Scientist: The site on small ubiquitin-related modifier (SUMO) is an exposed strand beside a helix, with greasy and charged side chains close together. How does a 69-residue minibinder satisfy both kinds of chemistry?

The target sequence is: MADDAAQAGDNAEYIKIKVVGQDSNEVHFRVKYGTSMAKLKKSYADRTGVAVNSLRFLFDGRRINDDDTPKTLEMEDDDVIEVYQEQLGGF

The starting binder is: PPEGPVIVDLEGLRVFIQLPEGDVTMEFKLEKASKREKRFIIRKIRNYLKRLSPEERKPHLYMIRLLLQ

Predicted structure:
């Protein structure tokens, strides 16, 4: 396997993901295709100082669940995830 | 809880913070980091310093100095 550095399988392949919040904050992530999106969500919440369950993460208008991966979401390099506050149902 | 590695890029003025498993990495550019983000980055670097030799600590300590400006 002379090309191991270029392509060693799904969990060696990374994509760049930009996570954009409501305050114009952008956090840049490099994530393996097989990684649970729960890890990305928790990392973003930790850096922002809020509870992860207070945030909703959307890709292409769809809610990202914890068991999603970049592979199952069919994400590509430089794709964008939008972050909103979870409180949208209340008055 | 075990911390993942922290990589400093003094030429590009960036900091990379990885999960211990290596499957998620956050990238921060100093010029765009908020005060809250700078405190987060400094905390991560300081925890990671304990795992570094004195020579390896030098670029990380310099990055902390830049973040405190």
């Amino acid at each position: 396997m002379a090309d191991d550095a270029a392509q060693a399988g799904d969990n060696a392949e990374y994509i760049k993901i930009k996570v954009v919040g409501q305050d114009s904050n952008e956090v840049h992530f490099r994530v393996k295709y097989g990684t649970s999106m729960a890890k990305l969500k928790k990392s973003y919440a930790d850096r922002t100082g809020v509870a992860v369950n207070s945030l909703r993460f959307l890709f292409d208008g769809r809610r990202i669940n914890d068991d999603d991966t970049p592979k199952t979401l069919e994400m590509e390099d430089d794709d964008v995830i939008e972050v909103y506050q979870e409180q949208l149902g209340g008055f | 809880p075990p911390e993942g590695p922290v990589i400093v890029d003094l030429e590009g003025l960036r900091v990379f913070i990885q999960l211990p498993e290596g499957d998620v990495t956050m990238e921060f550019k100093l010029e765009k980091a908020s005060k809250r983000e700078k405190r987060f980055i400094i905390r991560k670097i300081r925890n990671y310093l304990k795992r570094l030799s004195p020579e390896e600590r030098k670029p990380h300590l310099y990055m902390i100095r830049l973040l405190l400006q």

Colleague: It pairs its third strand with target H28, R30 and K32 through backbone hydrogen bonds. The preceding loop meets target K39, and a binder helix lies against target D46 and R47. All structures and binding effects here come from computation rather than measurement.

Scientist: Call the best design at each round the parent sequence. Does L19Q weaken the interaction with the target?

Colleague: No, the interaction is predicted to tighten. In the binder's loop, leucine rests against target K39, whereas glutamine hydrogen bonds to target S43. Binder V24 and M26 also gain contact with target K39 and R47, respectively. A polar group that finds a partner may suit this spot better. L19Q is carried forward.

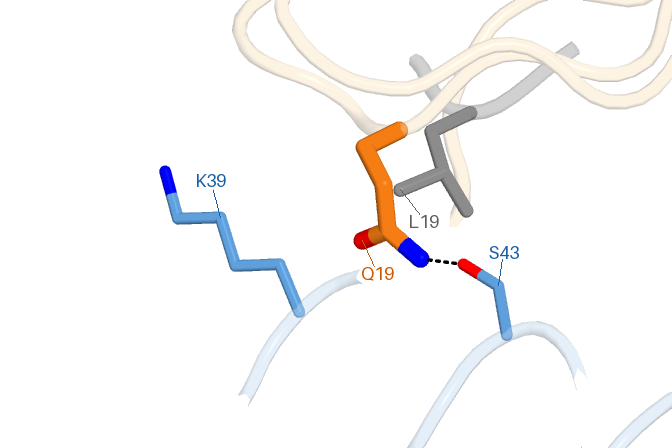
L19Q near target K39 and S43, with the old side chain gray, the new one orange and target residues blue. Here and below, any dashes link polar atoms that lie close in one sampled model; the text follows the consensus of the predictions, so the two can differ.

Scientist: Would the variant with Q18D and D23E be preferred over the parent sequence?

Colleague: No, the parent is predicted to bind far better. Binder Q18 has no lasting target contact, but D23 bonds to the backbone of target K32 and forms a salt bridge with K39. The variant cannot be placed reliably, and neither edit can be blamed alone.

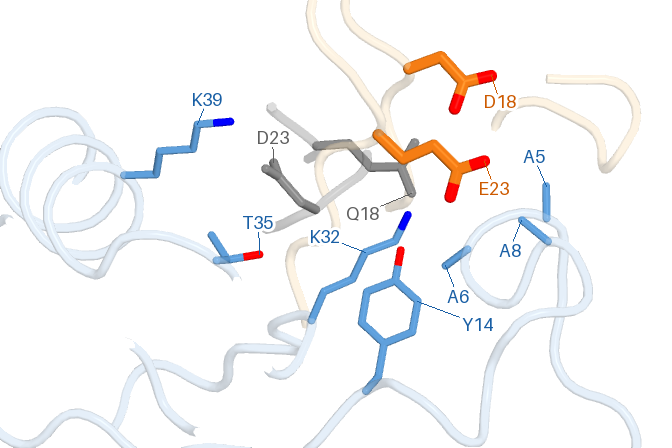
Q18D and D23E overlaid on the parent's pose, near target Y14, K32, T35 and K39.

Scientist: F16N: good idea or bad idea for binding?

Colleague: Bad idea; predicted binding drops sharply. F16, on the binder's second strand, only grazes target R30, yet asparagine leaves no dependable binding arrangement. The contacts don't explain this, though the ring might support the binder's own fold.

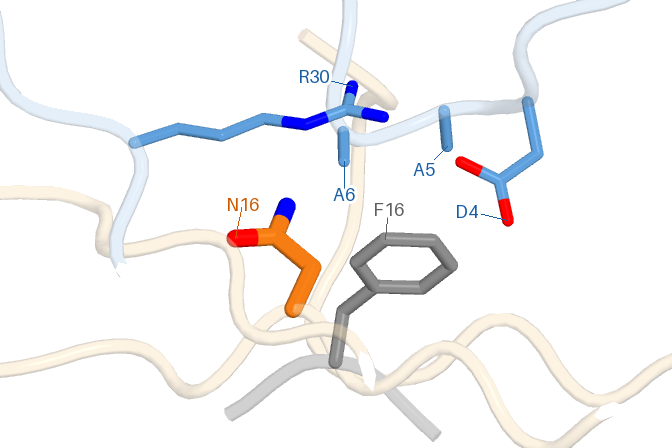
F16N overlaid on the parent's pose, near target D4, A5, A6 and R30.

Scientist: Is the D9P variant predicted to be the better binder?

Colleague: No, predicted far worse. Binder D9 makes no consistent target contact, but the variant has no convincing placement. Proline lacks a backbone amide hydrogen, so it may disrupt the binder's first strand.

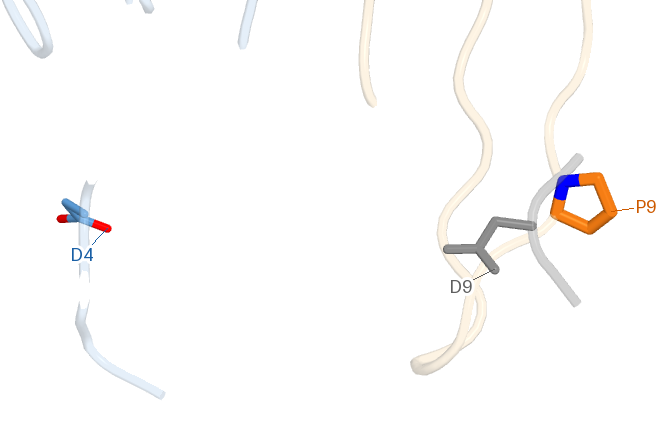
D9P near target D4.

Scientist: Quick sanity check on E37D: gain, loss, or wash?

Colleague: A large predicted gain. From the binder's helix, glutamate both leans on target R47 and forms a salt bridge with it. Aspartate keeps only the bridge, and binder R36 now sits near that arginine despite their like charges. The shorter acid may hold the bridge in better geometry, although the contacts alone don't explain so large a gain. E37D joins the parent sequence.

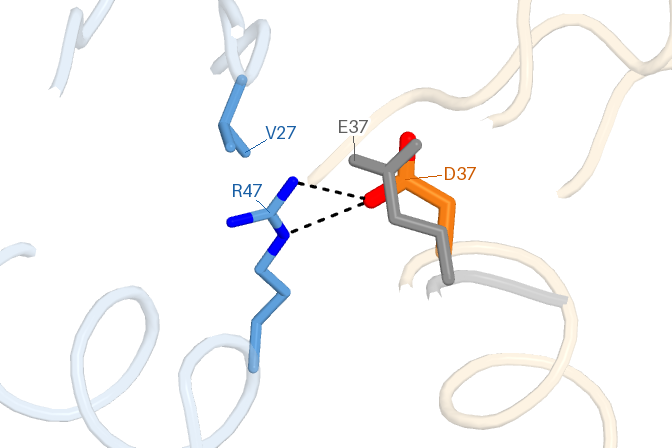
E37D near target V27 and R47.

Scientist: True or false: D23E with V24F would outperform the parent sequence.

Colleague: False, it is expected to underperform badly. On the binder's pairing strand, phenylalanine keeps valine's contacts with target F29, V31 and K39 and adds L40 and S43. Binder E23 still pairs with target K39, but its backbone bond moves from target K32 to T35, and binder Q19 loses its hydrogen bond. Disturbed strand pairing may outweigh the added contacts, though the edits aren't separated.

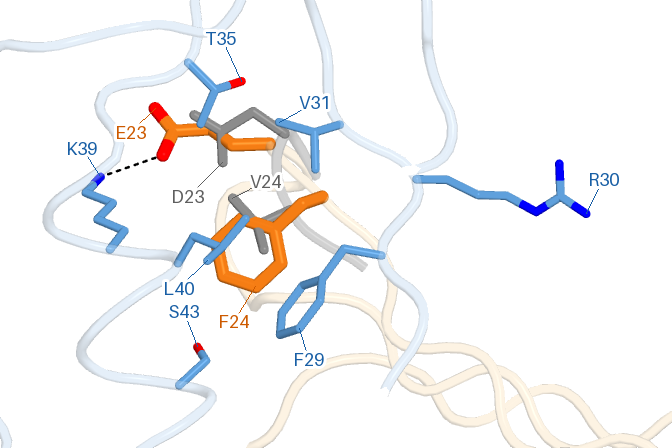
D23E and V24F near target F29, V31, T35, K39, L40 and S43.

Scientist: Does F28N weaken the interaction?

Colleague: Yes, greatly, in the prediction. F28, on the binder's third strand, only brushes target R47, but with asparagine no trustworthy complex emerges. That light contact hardly accounts for the loss; perhaps the ring also braces the binder internally.

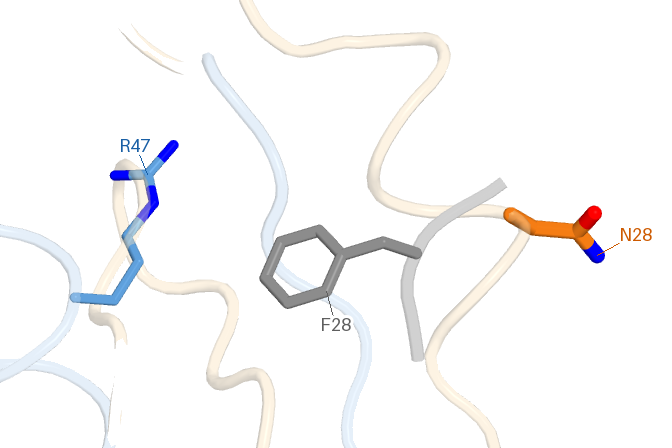
F28N overlaid on the parent's pose, near target R47.

Scientist: Would E27Q with D37M be preferred for engaging the target?

Colleague: No, the parent sequence is modelled as far better. Binder E27 forms a salt bridge with target R30, as binder D37 does with target R47. Both replacements are neutral, and the variant's position becomes uncertain. Lost charge pairing is a plausible cause, with each edit's share unknown.

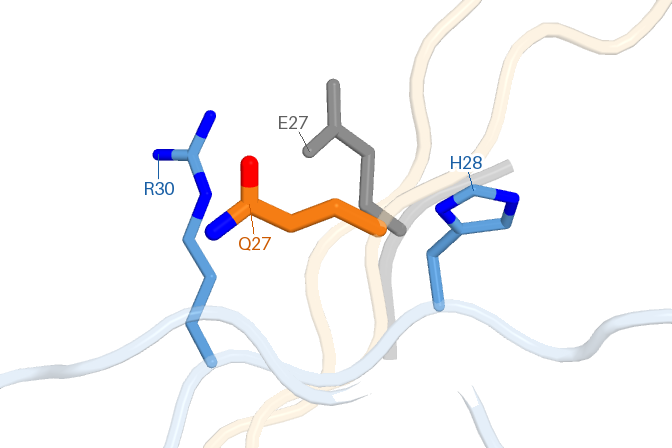
E27Q overlaid on the parent's pose, near target H28 and R30.

Scientist: Q19D with R36E: good idea or bad idea?

Colleague: Good idea; predicted affinity rises. Binder position 19 trades its hydrogen bond to target S43 for a salt bridge with K39. In the binder's helix, R36 holds a positive charge near target R47, while E36 just skims it. Binder D23 also gains a salt bridge with target K32. Both edits plausibly improve the charge match, and they are carried forward together.

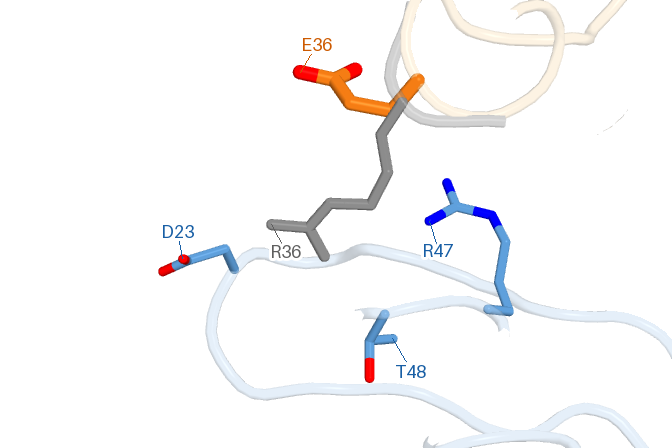
R36E near the target's D23, R47 and T48.

Scientist: Is E21R predicted to make the better binder?

Colleague: No, predicted much worse. E21 in the binder's loop forms a salt bridge with target K39. Arginine finds no stable partner and the binder shifts, probably because attraction gives way to repulsion.

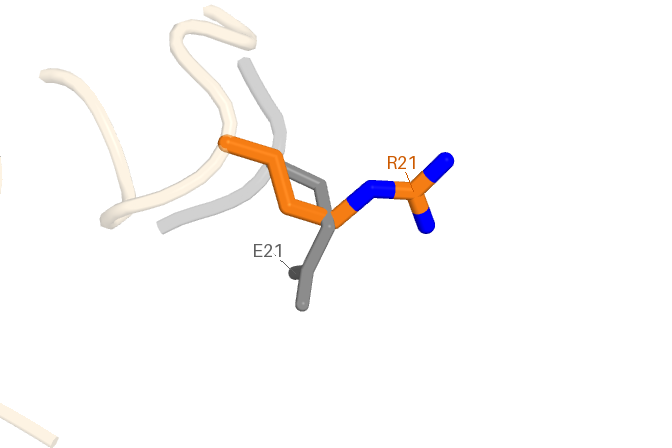
E21R, with the parent binder overlaid on the new pose and no target residue close enough to draw.

Scientist: D19N in this round: gain, loss, or wash?

Colleague: A large computed loss. Asparagine is about the size of aspartate but neutral, and the salt bridge gives way to faint contact with target K39 and S43. Binder E21 and D23 also lose their bridges to target K39 and K32, respectively. This suggests that the charge at 19 helps seat the whole loop.

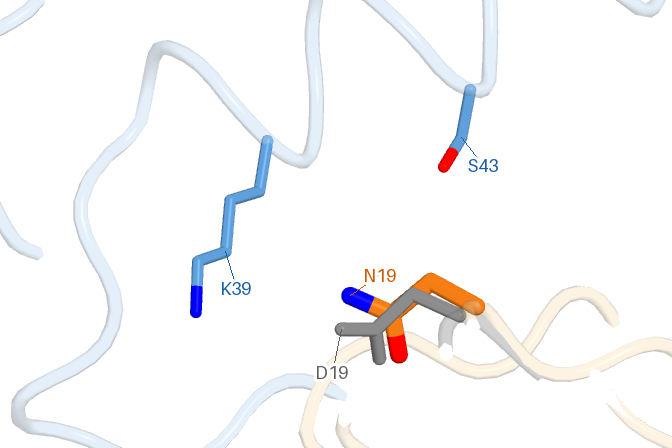
D19N near target K39 and S43.

Scientist: True or false: D37P would outperform the parent sequence.

Colleague: False, it is predicted to fall far short. The acid that pairs with target R47 is gone, and no reliable docking remains. Proline may also distort the binder's helix.

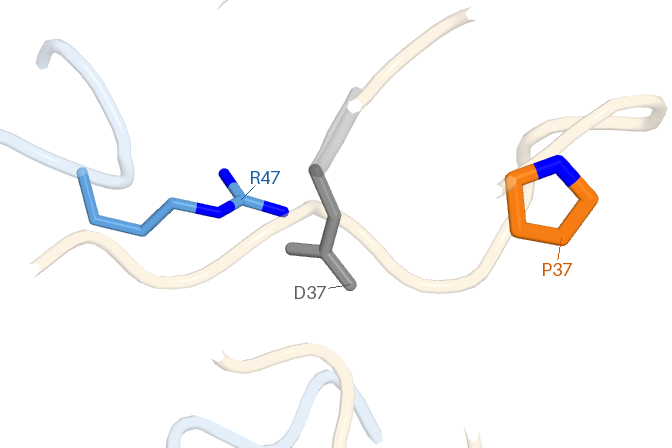
D37P overlaid on the parent's pose, near target R47.

Scientist: Does D37T weaken the interaction?

Colleague: Yes, the modelled interaction is much weaker. Threonine scarcely reaches target R47 and cannot form aspartate's salt bridge, while binder F40 loses contact with target D46. A loss here even without proline suggests that the charge itself matters.

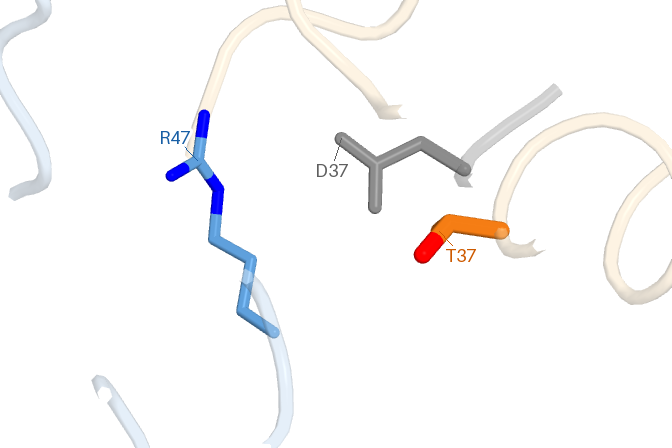
D37T near target R47, with the parent binder overlaid on the new pose.

Scientist: Would G22Q with M26T be preferred over the parent sequence?

Colleague: No, the parent is expected to bind far better. Binder G22 lightly touches target K32, whereas glutamine makes a backbone hydrogen bond to target Y14. Binder M26 spans target V27, F29, S43 and R47, but threonine retains only F29. Reduced packing could explain the result, though losing a flexible loop glycine may contribute.

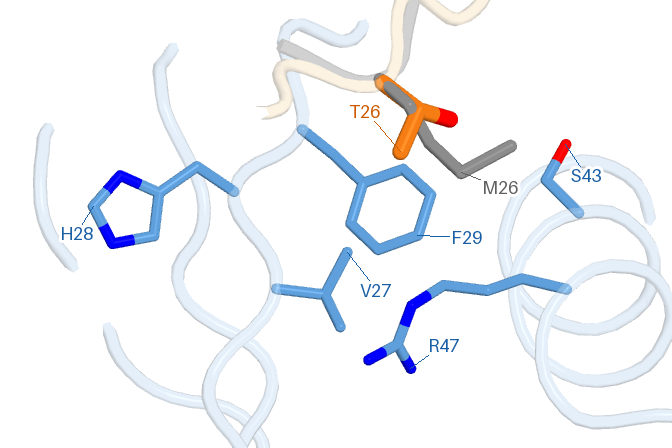
M26T near target V27, H28, F29, S43 and R47.

Scientist: E21K: good idea or bad idea?

Colleague: Bad idea; predicted binding drops. The salt bridge to target K39 becomes a glancing contact between lysines. As with arginine, a positive charge seems ill suited to this loop position.

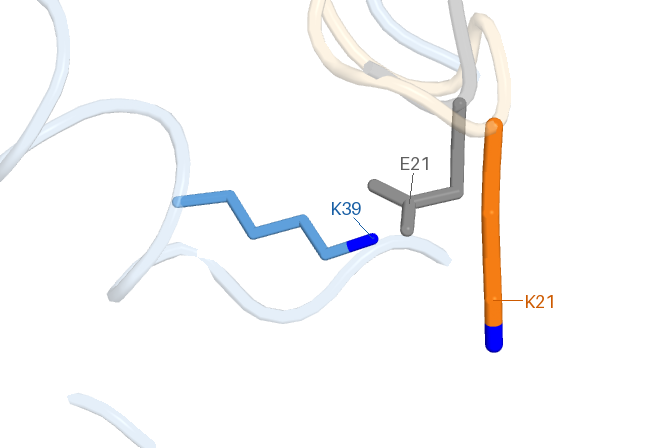
E21K near target K39.

Scientist: Is the variant with M26A and F40T predicted to bind better?

Colleague: No, predicted far worse. Alanine keeps contact with target F29 and R47 but gives up V27 and S43. In the binder's helix, F40 lies against target D46 and R47, while threonine holds neither. Binder E27 also loses its salt bridge. The smaller side chains probably leave the interface underfilled, but their effects can't be separated.

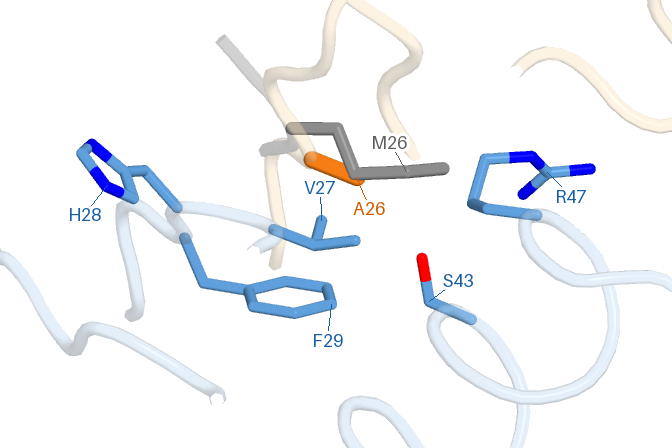
M26A near target V27, H28, F29, S43 and R47.

Scientist: Which design comes out best overall?

Colleague: The one carrying L19D, R36E and E37D relative to the start. It is predicted to bind far better than the starting binder, with a confidently modelled interface.

Its sequence is: PPEGPVIVDLEGLRVFIQDPEGDVTMEFKLEKASKEDKRFIIRKIRNYLKRLSPEERKPHLYMIRLLLQ

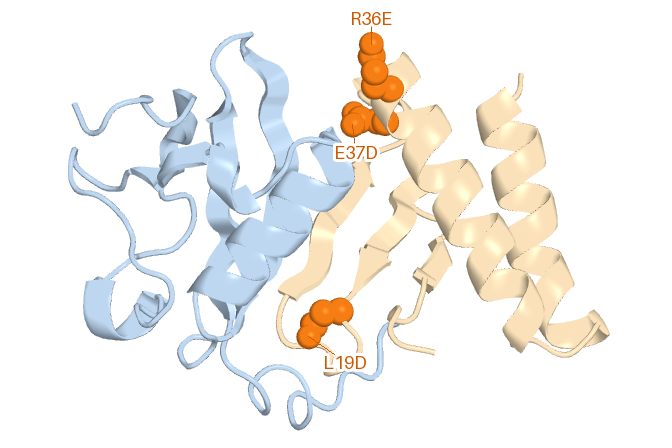
The final complex, with the target pale blue, the binder pale orange and side chains that differ from the start as orange spheres.

Scientist: So what does this target want from a binder?

Colleague: The predictions favor a paired strand flanked by acids. The backbones of binder D23, T25 and E27 bond to target K32, R30 and H28. Hydrophobic binder V24 and M26 cover the area around target F29, and aromatic binder F28 and F40 lie against target R47. Acids at binder 19, 21 and 23 surround target K39, binder E27 meets target R30, and a short aspartate at binder 37 is favored for target R47.

They disfavor positive charge at binder 21, neutral replacements for the aspartates at 19 and 37, proline at 9 or 37, and asparagine in place of the rings at 16 and 28. On the less certain evidence of paired edits, they also argue against enlarging binder 23 and 24 or shrinking 26 and 40.